# A nanobody against a DUF6292 domain-containing protein

The target is a DUF6292 domain-containing protein from Pseudonocardiaceae, possibly a single domain of it. The site is largely helical, with adjoining loops.

Target sequence: MDADTTDDLSRGLAAYVHAVAKALDVPVEGTTCEVSDTATAYLALATRLANYPDHDLMLVWSEQHGWEAAVETEPGVVTEVIAYFGDEPLPEPGQVLAFVRAIVEGRHWGGSRPTFSTVDNRRELAARSSRYITGRDSDT

Starting nanobody (VHH): QVQLVESGGGLVQAGGSLRLSCAASGFTSSILATYWYRQAPGKEREWVAAIAANIDWTEYADSVKGRFTISRDNAKNTVYLQMNSLKPEDTAVYYCYVLSRGVYWGQGTQVTVSA

Predicted complex (target, then binder):
């Protein structure tokens, strides 16, 4: 039972993350997506912040908190979260672009870190993310 | 050297149309999105419209929805703002703004809409 929902979310989330990556010009090699006991994703951005000029900007997604922007302050290990997207776990890719723009401008974005339920939401996340799956099937 | 050159501004009667252009050159990193902002005399600069470079996505400020259309021509590295049904309150300097590795502003083009 739970395996079918996990598989559906894995496909939908991967497609969603790739749509966001395409909007941000992130190649597949710069993305990571994993669905297990938790669902997470990661995008390595080429865009840099003026106050962290030597550090990579990243977007991190989790089913619990949605999108977060972070910088890697020590290679490979240390990250610092600098902003939270907010109340929407699956914003459109263009909304994620707007989030990155605000961060690059140094503007305050949103409020506190959101917390989404991880127990009952996977079916809804799978359904919402499925619209990003390419090769749309219209009865074939 | 990065350049953003706006053009297409001018004087137009209320109800008229103008098409602004933002030509981009010299970018070594990918352009992710282009935005139009405007600034009326004595007011803060405000966002008008956005277009993504890599996906089919546009967004508009409520004040211009249905009247303005943003589009792009990737072959010319140019973004356009088609402004229809212009009103005197649309009078402003219009700025192109590009998100890439960092942010880049154009110099602006004046739009004046007479009653």

Numbering runs sequentially along each chain rather than following an antibody scheme. All structures and binding changes here come from a computational model assessing predicted interfaces, not from measurement.

## CDR3 beside a target loop

The p.Arg101Lys variant is predicted to bind more weakly than the starting nanobody, which serves as the working design. Binder Arg101 makes a backbone-to-backbone hydrogen bond with target Arg48, while their positive charges sit close together. With lysine, the model finds no reliable pose. Lysine keeps both the backbone and the charge, so these contacts do not explain the decline.

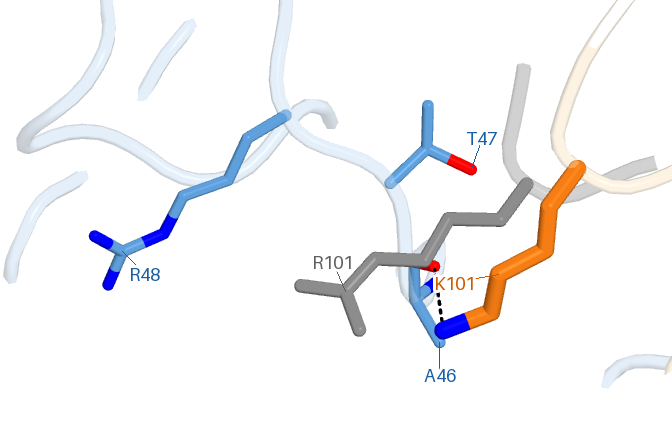
The p.Arg101Lys replacement near target Ala46, Thr47 and Arg48, with the old side chain gray, the new one orange and target residues blue. Dashes in these pictures mark polar contacts in a single prediction; the text counts only contacts that most of the models share.

## CDR1 and CDR2 along the helices

For p.Ser30Tyr, we would expect much weaker binding than the working design's. Binder Ser30 rests against target Asp25 and hydrogen-bonds to it, whereas the variant has no convincing placement. Tyrosine also has a hydroxyl, but its ring probably holds that group too far out to serve the same partner.

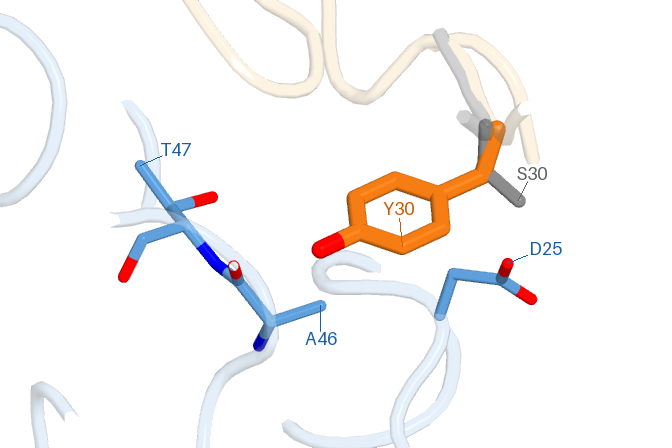
The p.Ser30Tyr variant overlaid on the earlier pose, near target Asp25, Ala46 and Thr47.

Applied to this binder, p.Trp57Ser yields a far looser predicted complex. Binder Trp57 lies against target Gly94, and with serine the docking becomes uncertain. Glycine leaves the helix backbone exposed, a surface that a broad ring can cover and a small polar side chain presumably cannot.

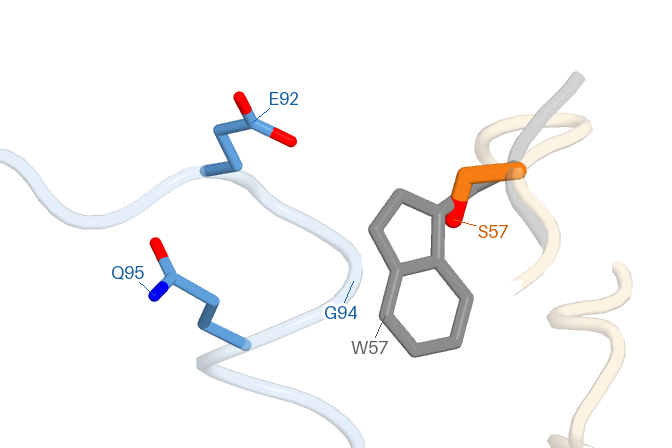
The p.Trp57Ser variant overlaid on the earlier pose, near target Glu92, Gly94 and Gln95.

The p.Leu32Gly replacement seems to hurt modelled binding badly. Binder Leu32 meets target Leu24 in a hydrophobic contact, while the variant settles into no dependable pose. Glycine removes the side chain and loosens the backbone, and either could contribute.

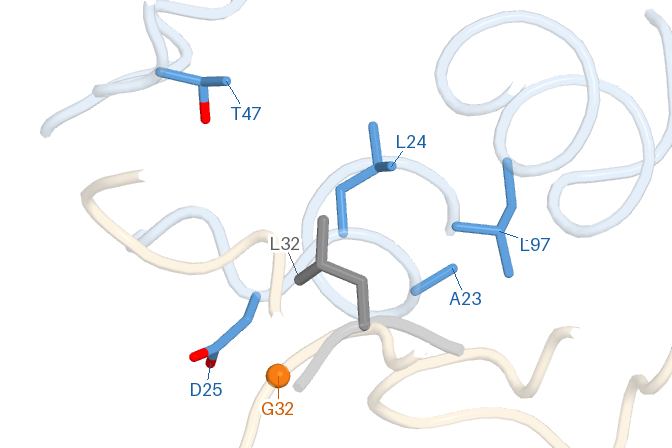
The p.Leu32Gly replacement near target Ala23, Leu24 and Leu97.

Between p.Tyr35Arg and the working design, the predicted advantage goes to the working design by a wide margin. Binder Tyr35 packs against target Arg101, but the arginine version cannot be placed with confidence. Aromatic rings pair well with arginine, so the likely cost is losing the ring, perhaps compounded by charge repulsion.

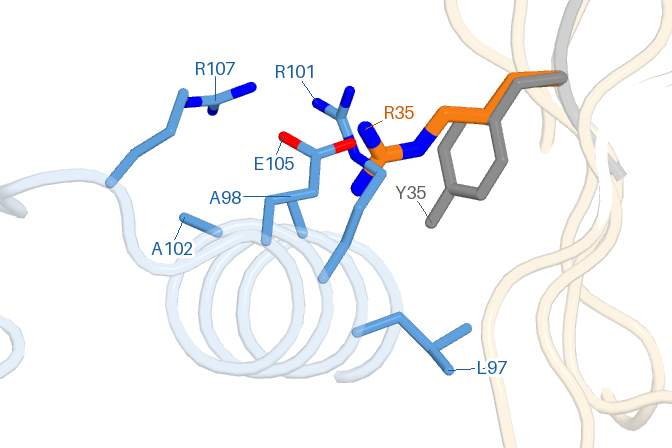
The p.Tyr35Arg variant overlaid on the earlier pose, near target Leu97, Arg101 and Glu105.

The p.Ala52Ser variant is computed to bind more weakly than the working design. Binder Ala52 only grazes target Leu97, yet serine leaves the pose unresolved. So faint a contact explains little, though a slightly larger, polar group may fit poorly beside leucine.

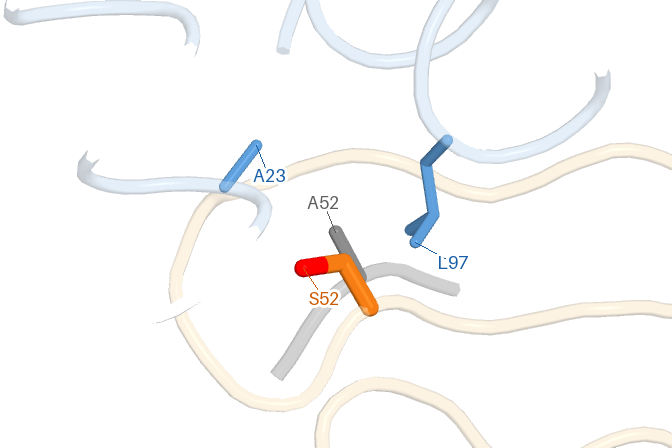
The p.Ala52Ser replacement near target Ala23 and Leu97.

For p.Ala52Tyr, expected binding falls far below the working design's. Alanine's light touch on target Leu97 gives way to an uncertain binding mode. Taken with serine, this suggests little spare room at position 52.

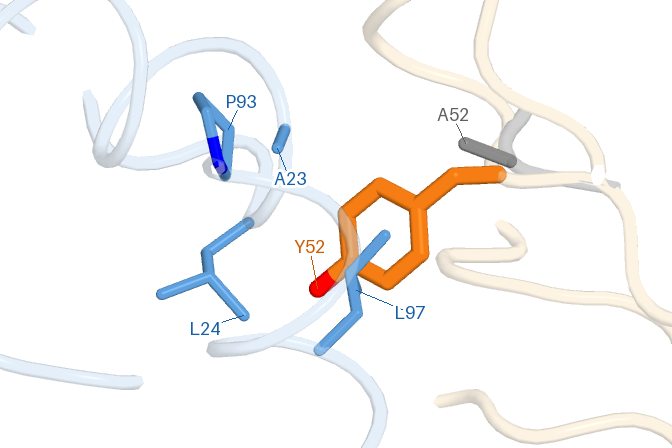
The p.Ala52Tyr variant overlaid on the earlier pose, near target Ala23, Pro93 and Leu97.

Introducing p.Ala33Gly yields a tighter predicted binder, which becomes the working design. Binder Ala33 just brushes target Leu97, and glycine keeps no consistent contact with the target. Binder Val103 also loses its packing against target Val104. These contacts do not account for the gain, although removing the methyl group might let CDR1 settle more comfortably.

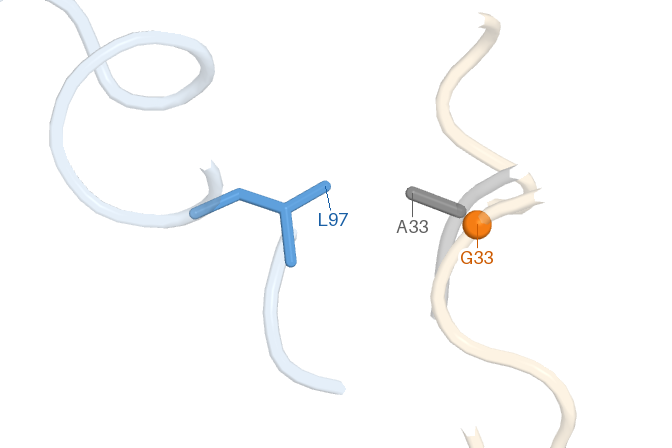
The p.Ala33Gly replacement near target Leu97.

The p.Ala52Phe replacement, made with Gly33 in place, appears to hurt predicted binding severely. Binder Ala52 still skims target Leu97, and phenylalanine gives no trustworthy pose. This ring lacks tyrosine's hydroxyl and also fares poorly, which points to bulk as the problem for both.

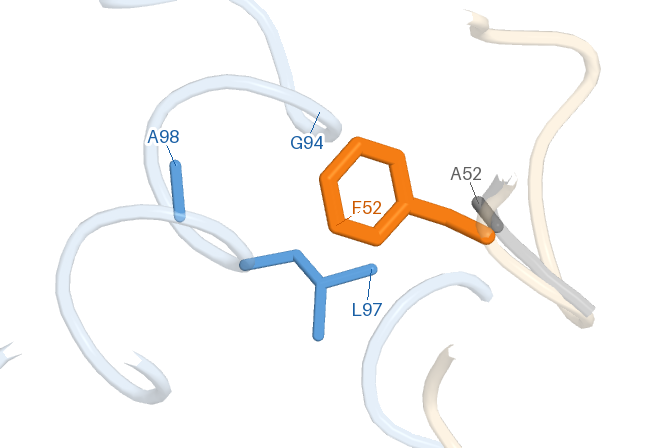
The p.Ala52Phe variant overlaid on the earlier pose, near target Gly94, Leu97 and Ala98.

## CDR3 around target Val104

Comparing p.Val103Gln with the working design, the modelled advantage lies with the working design. Binder Val103 now hardly reaches target Val104, whereas the longer glutamine packs against it. The added contact brings no benefit, possibly because a polar amide is a poor partner for a nonpolar valine.

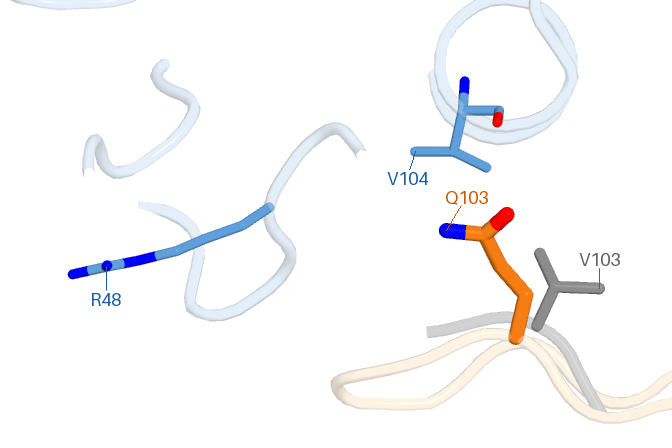
The p.Val103Gln replacement near target Arg48 and Val104.

The p.Arg101Trp variant is predicted to bind more tightly and takes over as the working design, retaining Gly33. Binder Arg101's backbone hydrogen bond with target Arg48 gives way to tryptophan packing against target Leu45, Thr47, Val100 and Val104. That mostly hydrophobic patch plausibly suits a large ring better than charged arginine or lysine.

Other contacts shift too. Binder Tyr97 gains a hydrogen bond to target Arg101, and binder Val103 packs against target Glu105. Binder Tyr37 loses a hydrogen bond it makes to Glu105 in the preceding design.

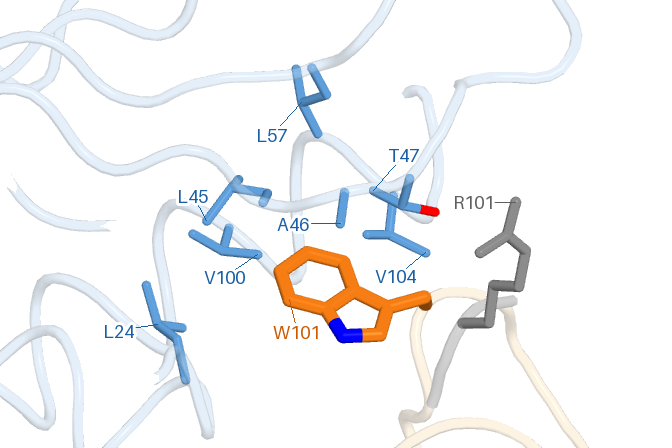
The p.Arg101Trp replacement near target Leu45, Thr47, Val100 and Val104.

## CDR1 and CDR2 at target Arg101 and Pro93

For p.Tyr35Phe, we would expect weaker binding than the working design's. Phenylalanine keeps tyrosine's packing against target Arg101 and adds target Ala98, while binder Leu99 gains contact with target Leu97. However, binder Tyr97 loses its hydrogen bonds to target Arg101 and Glu105, and binder Val103 loses its packing against Glu105. The hydroxyl of Tyr35 may therefore support this polar network indirectly.

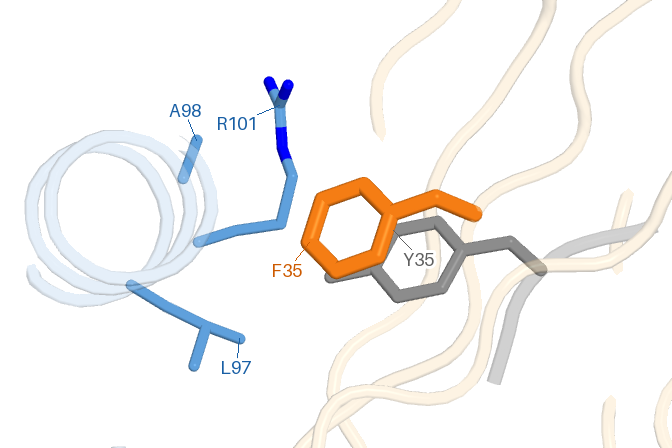
The p.Tyr35Phe replacement near target Leu97, Ala98 and Arg101.

Applying p.Tyr35Ile yields a much looser binder in the model. In place of tyrosine's contact with target Arg101, no well-defined complex emerges. Isoleucine is shorter and branches near the backbone, so it probably cannot present a comparable flat face.

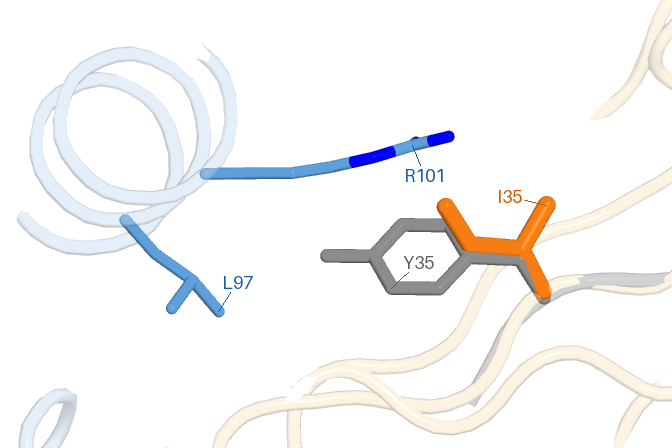
The p.Tyr35Ile variant overlaid on the earlier pose, near target Leu97 and Arg101.

The p.Tyr35Leu replacement seems to do heavy damage to predicted binding. With the ring gone from beside target Arg101, the pose is again in doubt. Moving the branch outward does not help, so hydrophobicity alone appears insufficient: only phenylalanine, which keeps the ring, limits the loss at this position.

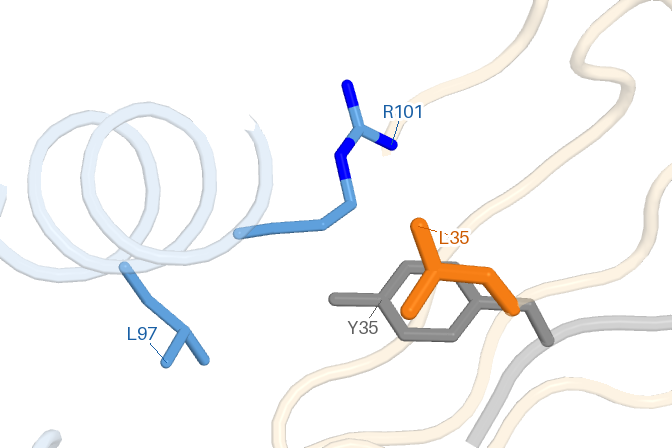
The p.Tyr35Leu replacement near target Leu97 and Arg101.

Between p.Ile55Met and the working design, computed binding strongly favors the working design. Binder Ile55 nestles against target Lys22, Ala23 and Pro93, while the methionine variant has no secure placement. Both side chains are hydrophobic, so isoleucine's compact, branched shape may matter more than its greasiness.

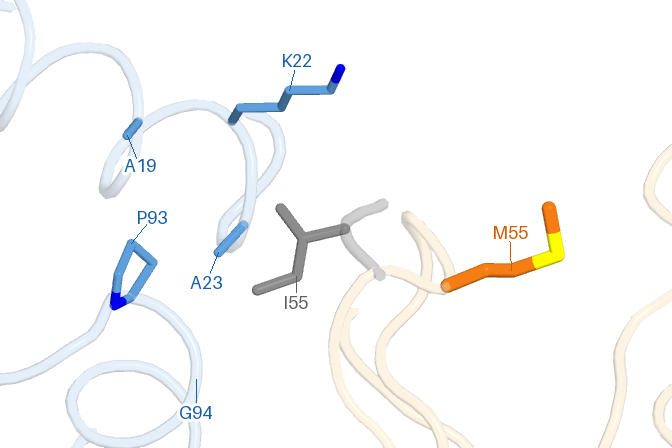
The p.Ile55Met variant overlaid on the earlier pose, near target Lys22, Ala23 and Pro93.

## The whole interface

The best design overall carries p.Ala33Gly and p.Arg101Trp. It is predicted to bind far better than the starting nanobody, with moderate confidence in the modelled interface.

Final sequence: QVQLVESGGGLVQAGGSLRLSCAASGFTSSILGTYWYRQAPGKEREWVAAIAANIDWTEYADSVKGRFTISRDNAKNTVYLQMNSLKPEDTAVYYCYVLSWGVYWGQGTQVTVSA

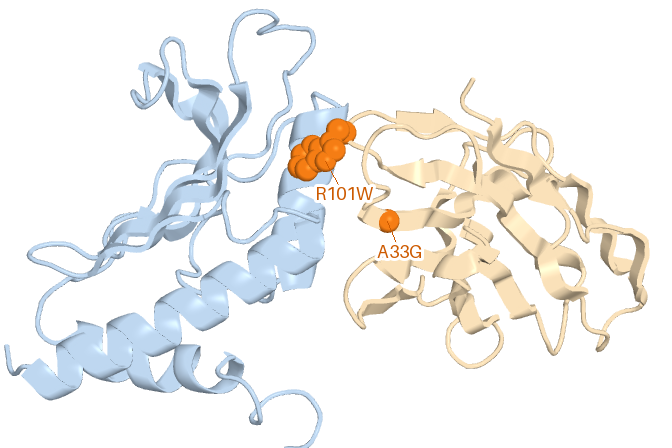
The final complex, with the target pale blue, the binder pale orange and the side chains that differ from the start as orange spheres.

The predictions favor a binder that covers the target's nonpolar surfaces with well-matched shapes. That means a large aromatic at binder position 101 against target Leu45, Thr47, Val100 and Val104, leucine at 32 against Leu24 and Leu97, isoleucine at 55 against Lys22, Ala23 and Pro93, and tryptophan at 57 over Gly94.

Around target Arg101, the modelled interface relies on tyrosines. Binder Tyr35 packs against it and does best with both ring and hydroxyl. Binder Tyr37 and Tyr97 hydrogen-bond to it, Tyr97 also bonds to Glu105, and binder Leu99 packs against target Arg101 and Val104, though these three positions remain untested.

Small residues are favored at three binder positions: serine at 30 to hydrogen-bond with target Asp25, glycine at 33 and alanine at 52. The predictions argue against rings at 30 or 52, even serine at 52, nonaromatic residues at 35, methionine at 55, positive charge at 101, glutamine in place of valine at 103, and stripping away the bulk at 32 or 57.